The target is ferrous iron transport protein A from Listeria.

Target sequence: MSKQLNQAVIGEYVTITSLHITNPKLEKRLLSLGCKEGCEICIKQKGLFGGPCTFETKGQYISIRNCDACDIMVEVR

Starting minibinder: GLEKEEIKKVIKEAIEQLQRIIKESEDKNKIFTVIFEIDGKSYDLTFRIDKNGPRIIIRYDNYEKEIIIKNISEILIFLQ

Predicted complex (target, then binder):
């Protein structure tokens, strides 16, 4: 059920269940962009070999490193 | 140190992803934020396209700068 954001597939709608990111500046920025627990996101693009993971939420697109996406837990809707 | 080259690679991949999204979308307005860390420093780039045209907002530590650009492709040339 719950999985890391980097494990979600392109086109999948998921809800953030946990956001405990090792990089505190990234966590603060994601929260300011509206990416918090309960937020629905859709995976749009995934880079090869650990490249950035891009998702859409609240009318915007956000791209983060694959290793940072591992810190975000999501649940398929 | 090849931190500048690492930054260029991250940004290039993200811009290529953004370009694919833009080509397949009917929505004129896009906000695309790329957040990454190199050598312990956090970088945040926001690409904004609206009725006033495309621009980049660069955030690094306590620094923020807005740069107006002609189009998204111009960024890839700049990164070379």

All structures and outcomes here are computed predictions, not laboratory measurements.

Step 1. In the starting design, the current lead, Ile21 rests against target Gln45 and Tyr61, and binder Phe32 against target Thr54, Tyr61 and Ser63. Would I21Y with F32Y give a better predicted binder?

Result: No, a worse one, so both edits are dropped. Each new tyrosine touches only target Tyr61. The added bulk may fit poorly, though neither edit can be blamed alone.

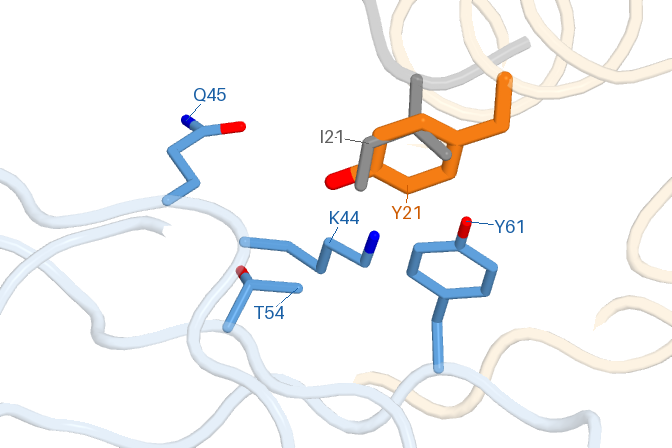
I21Y near target Gln45, Thr54 and Tyr61, with the old side chain gray, the new one orange and target residues blue. In every panel, a dashed line is a polar contact in that particular model; only those that persist from model to model count as bonds in the text.

Step 2. The same binder pair, Ile21 in the first helix and Phe32 in the first strand, shares target Tyr61. Does I21L with F32I leave predicted binding intact?

Result: No, it impairs binding, and the current lead stays. Binder Leu21 keeps the old contacts, but Ile32 misses target Thr54 and Ser63, suggesting that the phenyl ring's reach matters.

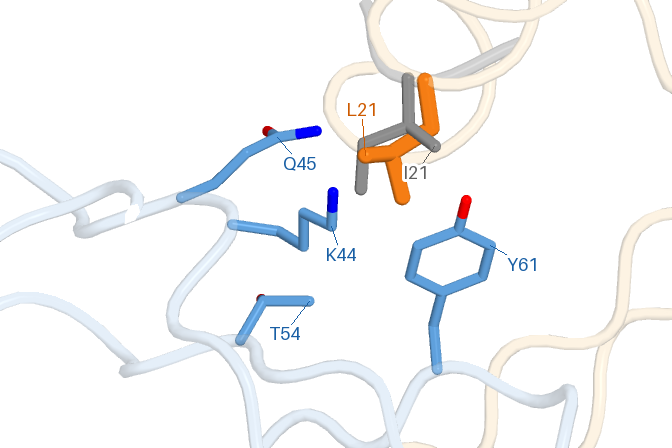
I21L near target Gln45, Thr54 and Tyr61.

Step 3. Binder Gln17, in the first helix, touches target Gln45 and hydrogen-bonds to Thr54 and the Pro52 backbone. Binder Asp44, in the second strand, forms a salt bridge with target Arg29. Is binding lost with Q17L and D44R?

Result: Yes, predicted binding declines sharply, and the edits are discarded. The binder cannot be placed reliably, so its contacts are unknown. Repulsion between binder Arg44 and target Arg29 is one plausible cause.

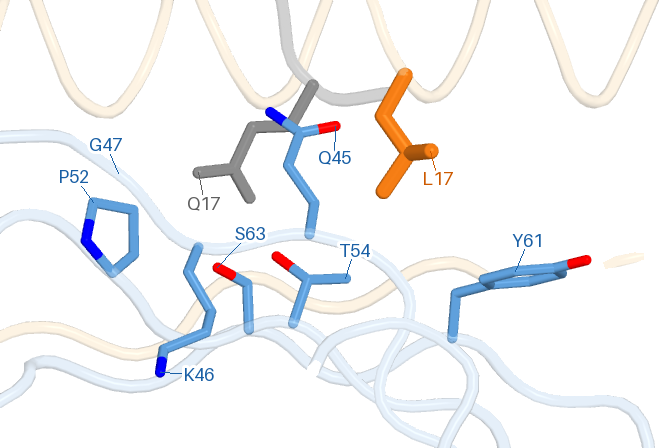
Q17L with target Gln45, Pro52 and Thr54.

Step 4. Binder Arg20, in the first helix, lies against target Gln45. Would R20S give a better binder than the current lead?

Result: No, it is predicted to be worse, so arginine stays. Serine hydrogen-bonds to target Gln45, but that bond may not make up for the longer side chain's packing.

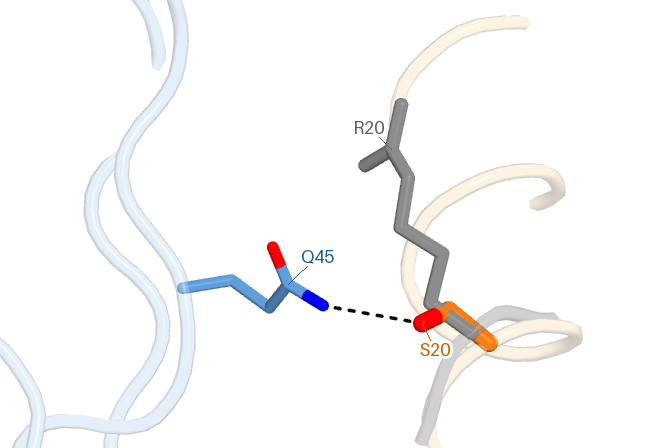
R20S beside target Gln45.

Step 5. Binder Glu37, in the first strand, holds target Arg65 through a salt bridge and a hydrogen bond from its own backbone. Does E37M leave binding intact?

Result: No, it impairs predicted binding and is dropped. Methionine keeps the backbone bond and touches target Asn23, so the missing charge pair is the likely cost.

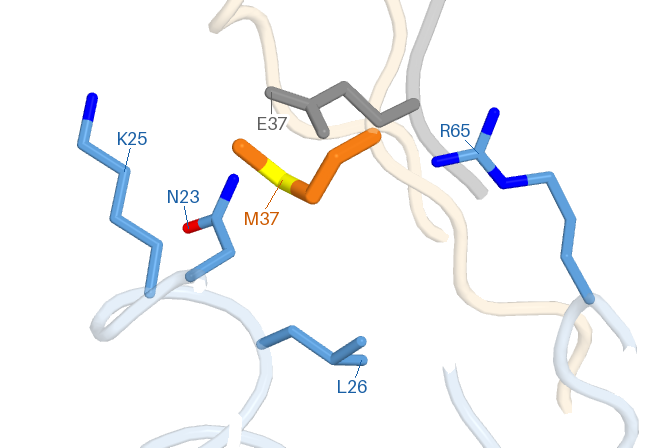
E37M near target Asn23 and Arg65.

Step 6. Binder Phe36, in the first strand, leans on target Arg65. Is binding lost with F36L?

Result: Yes, modelled binding declines, so phenylalanine stays. Leucine still touches target Arg65, while contacts elsewhere are both gained and lost. These shifts offer no clear explanation.

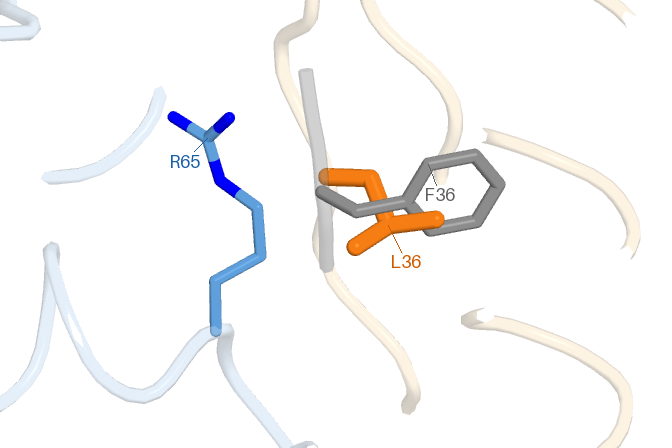
F36L beside target Arg65.

Step 7. Binder Ala14, in the first helix, has no steady target contact. Binder Ile21 meets target Gln45 and Tyr61, and binder Phe36 meets target Arg65. Would A14S, I21M and F36Y give a better binder?

Result: No, the prediction is far worse, and all three are discarded. No dependable bound arrangement emerges, so the cause cannot be traced.

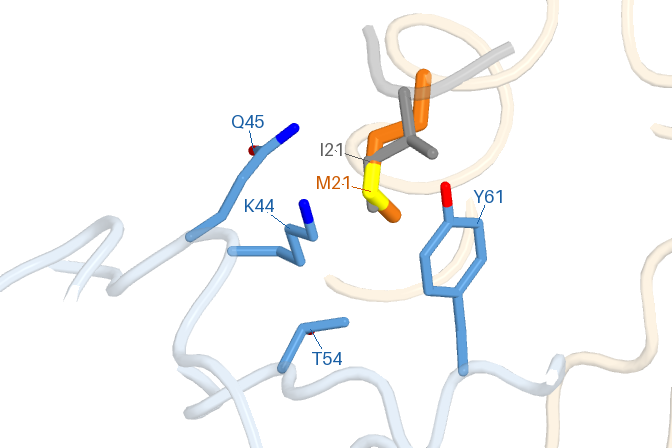
I21M with target Gln45, Thr54 and Tyr61.

Step 8. Binder Ile31, in the first strand, touches target Gln60 and pairs backbones with target Tyr61. Binder Asp61, in a loop, forms a salt bridge with target Lys25. Do I31M and D61V leave binding intact?

Result: No, they impair predicted binding and are dropped. Binder Met31 keeps the old contacts, while Val61 loses hold of the target. That lost bridge may be the cost, even though binder Lys30 gains one with target Glu56.

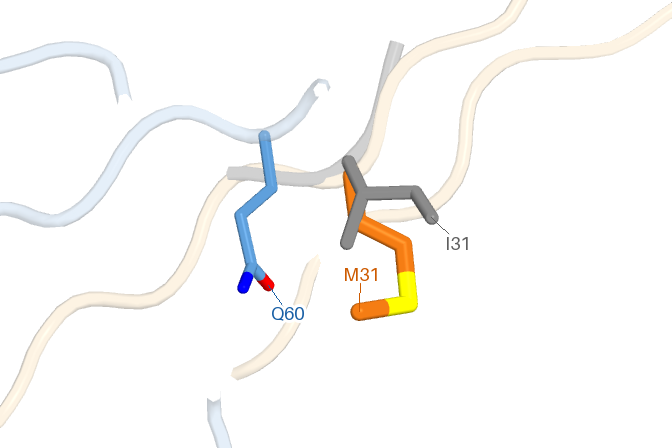
I31M beside target Gln60.

Step 9. Binder Val34, in the first strand, touches target Ser63. Binder Arg59, in the third strand, sits near the similarly charged target Arg29. Is binding lost with V34Y and R59W?

Result: Yes, computed binding declines, and the current lead stays. Tyrosine still meets target Ser63, and tryptophan only grazes target Arg29. Binder Phe32 loses target Thr54, and binder Ile35 loses target Arg29, so the larger rings may disturb nearby packing enough to outweigh any relief from repulsion.

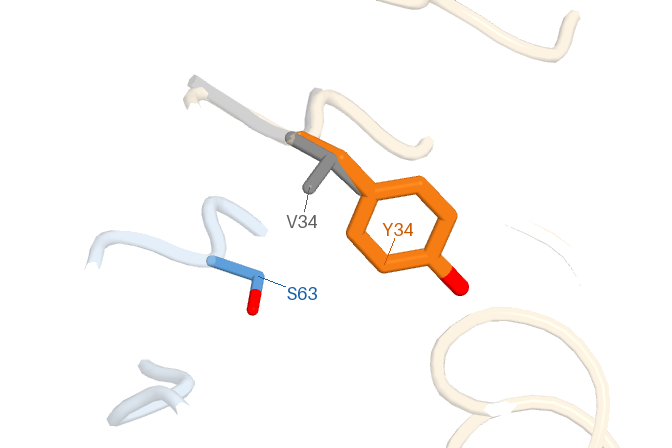
V34Y beside target Ser63.

Step 10. Binder Glu13, in the first helix, rests on target Pro52. Would E13S give a better binder?

Result: No, a roughly equivalent one is predicted, and the edit is not kept. Serine makes no steady target contact, which suggests that the glutamate's contact contributes little.

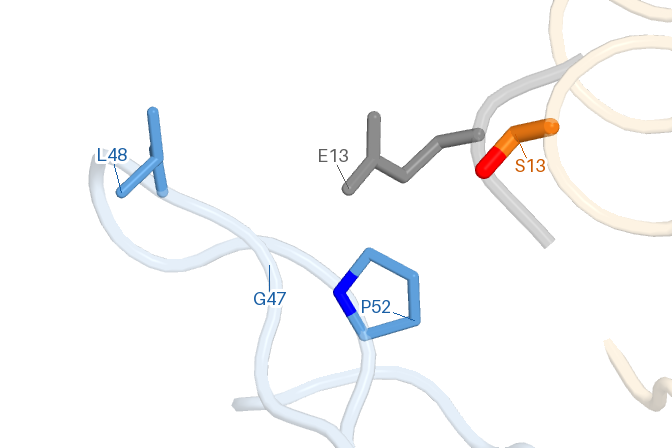
E13S near target Gly47, Leu48 and Pro52.

Step 11. In the binder's first helix, Val10 and Ala14 have no lasting target contacts, while Glu13 touches target Pro52. Do V10I, E13K and A14R leave binding intact?

Result: No, they impair modelled binding and are dropped. Of the new side chains, only arginine even brushes the target, at Pro52. Binder Gln17 loses its hydrogen bond to target Thr54, and binder Arg20 leaves target Gln45, perhaps because the helix sits differently.

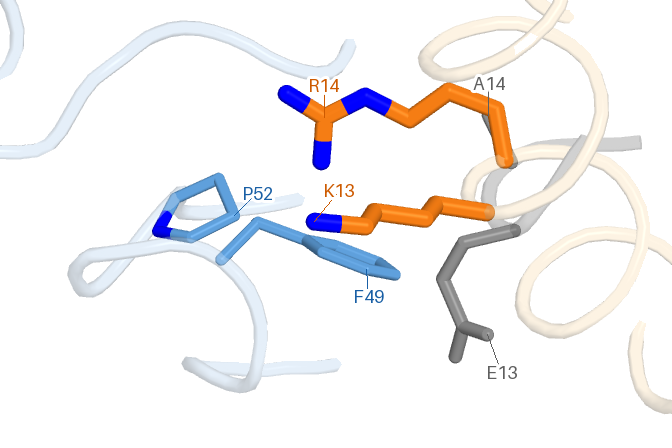
E13K and A14R near target Phe49 and Pro52, with the old binder laid onto the new pose.

Step 12. Binder Val10 has no steady target partner, while binder Gln17 touches target Gln45 and hydrogen-bonds to Thr54 and the Pro52 backbone. Is binding lost with V10H and Q17E?

Result: No, predicted binding is gained, and this becomes the current lead. Binder His10 packs against target Pro52 and Ile64 and hydrogen-bonds to Ser63. Binder Glu17 retains only the contact with target Gln45. The histidine's new contacts plausibly outweigh the lost bonds, though the edits are not tested separately.

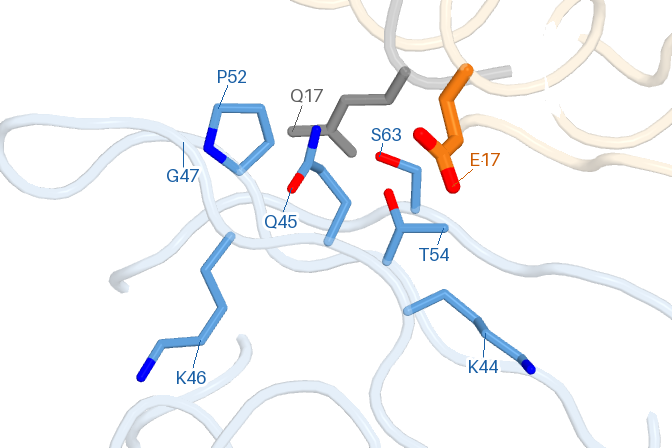
Q17E near target Gln45, Pro52 and Thr54.

Step 13. Binder Glu17 now touches target Gln45. In the binder's first strand, Thr33 pairs backbones with target Tyr61 and Ser63, and binder Val34 grazes target Ser63. Would E17H, T33S and V34I give a better binder?

Result: Yes, a better one is predicted, and all three edits join the current lead. Binder His17 nestles against target Gln45, Lys46, Pro52 and Thr54, hydrogen-bonding to the threonine. Binder Ser33 keeps the backbone pairing and adds a hydrogen bond to target Arg29, while binder Ile34 still only grazes target Ser63. Fuller packing and the new polar bonds may both help.

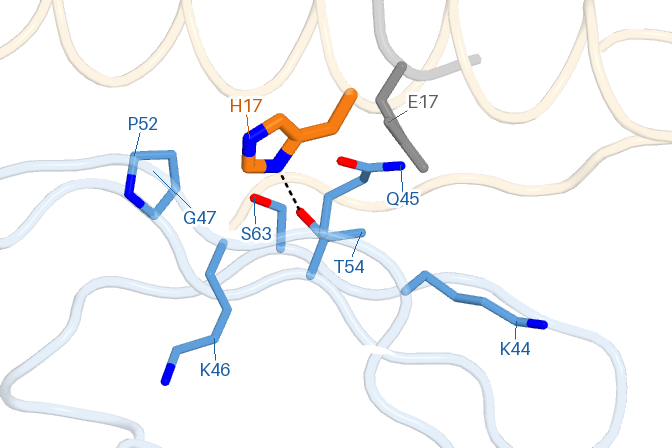
E17H near target Gln45, Lys46, Pro52 and Thr54.

Step 14. Binder His10 now touches target Pro52 and Arg65. Binder Ile31 meets target Gln60, and binder Phe32 spans target Thr54, Tyr61 and Ser63. Do H10T, I31H and F32I leave binding intact?

Result: No, they severely impair predicted binding and are discarded. Binder His31 adds a hydrogen bond to target Gln60, but the new threonine reaches only target Pro52 and the new isoleucine only target Tyr61. Binder Ala14 and His17 also lose target Pro52. Thinner packing is the likely cause, echoing step 2.

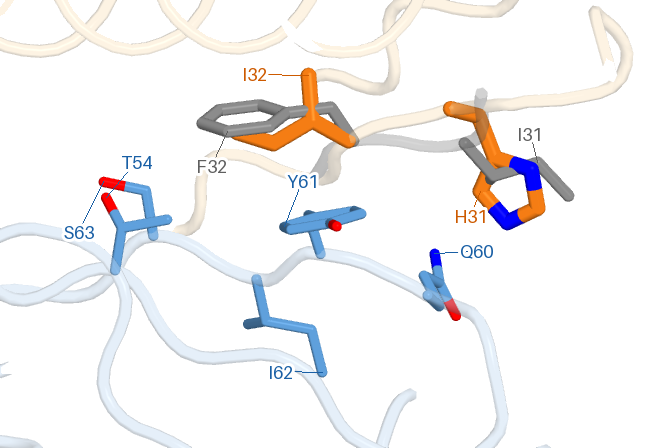
F32I and I31H near target Thr54, Gln60, Tyr61 and Ser63.

Step 15. Binder His10 lies against target Pro52 and Arg65. Target Arg29 is held by a hydrogen bond with binder Ser33 and a salt bridge with binder Asp44. Is binding lost with H10Q, S33E and D44N?

Result: Yes, computed binding declines steeply, and the current lead stays. Binder Glu33 forms its own bridge to target Arg29 and touches target Leu33 and Ile62. However, binder Gln10 and Asn44 make only glancing contacts, and binder Glu37 loses its bridge to target Arg65. Together these losses probably outweigh the gain.

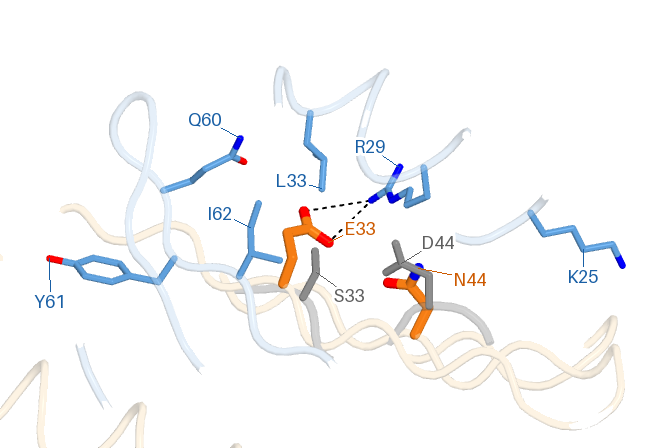
S33E and D44N near target Lys25, Arg29, Leu33 and Ile62.

Step 16. Binder Leu2, early in the first helix, makes no steady target contact. Would L2R give a better binder?

Result: Yes, a better one is predicted, and L2R joins the current lead. Arginine has no steady target partner either, so the contacts do not explain the gain.

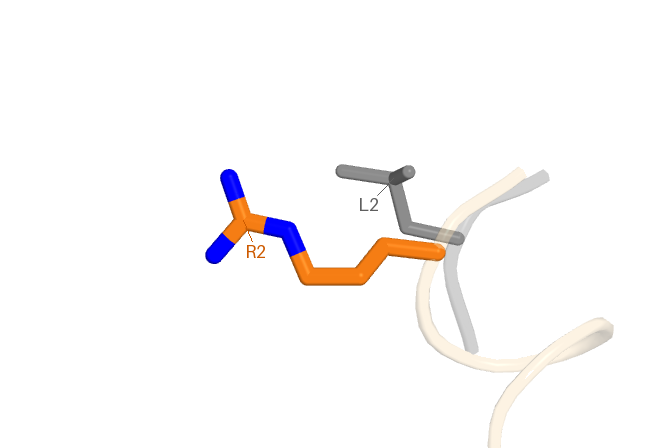
L2R, with no target residue close enough to be drawn.

Step 17. Binder Asp44 touches target Lys25 and forms a salt bridge with target Arg29. Does D44Q leave binding intact?

Result: No, it impairs predicted binding, so aspartate stays. Glutamine lies against target Arg29 and Leu33 without a salt bridge, and binder Ser33 loses its hydrogen bond to that arginine. This lone edit suggests that the negative charge matters, consistent with steps 3 and 15.

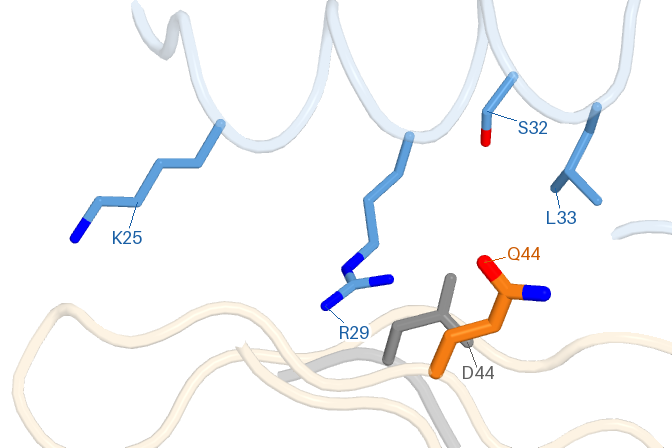
D44Q near target Lys25, Arg29 and Leu33.

The best design overall comes from step 16 and is predicted to be far better than the start. It carries L2R, V10H, Q17H (by way of Q17E), T33S and V34I.

Final sequence: GREKEEIKKHIKEAIEHLQRIIKESEDKNKIFSIIFEIDGKSYDLTFRIDKNGPRIIIRYDNYEKEIIIKNISEILIFLQ

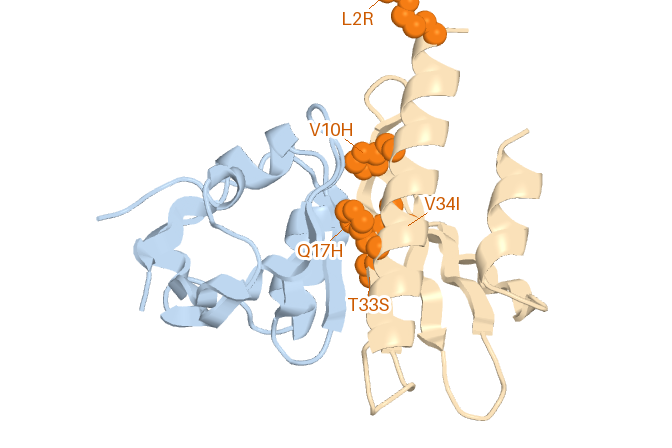
The final complex, with the target pale blue, the binder pale orange and side chains that differ from the start as orange spheres.

The predictions favor a binder whose first strand pairs with the backbone of target Tyr61 and Ser63 through binder positions 31, 33 and 35. Along that strand, they favor phenylalanine at 32, spanning target Thr54, Tyr61 and Ser63, and phenylalanine over leucine at 36. Binder Ile35, never varied, adds hydrophobic packing against target Leu26 and Ile64.

On the binder's first helix, they favor histidines at 10 and 17 around target Pro52, although each arrives alongside other edits. Binder Arg20 is preferred to serine beside target Gln45, and binder Ile21 stays against target Tyr61. Binder position 13 tolerates serine, and position 2 does better with arginine than leucine.

The target's positive side chains appear to want acidic partners: binder Glu37 for target Arg65, binder Asp44 for target Arg29 and, less certainly, binder Asp61 near target Lys25. The hydroxyls of binder Ser33 and Thr46 also engage target Arg29. The predictions argue against neutralizing or reversing those acidic charges, and every combination that replaces binder Ile21, Phe32 or His10 fares worse.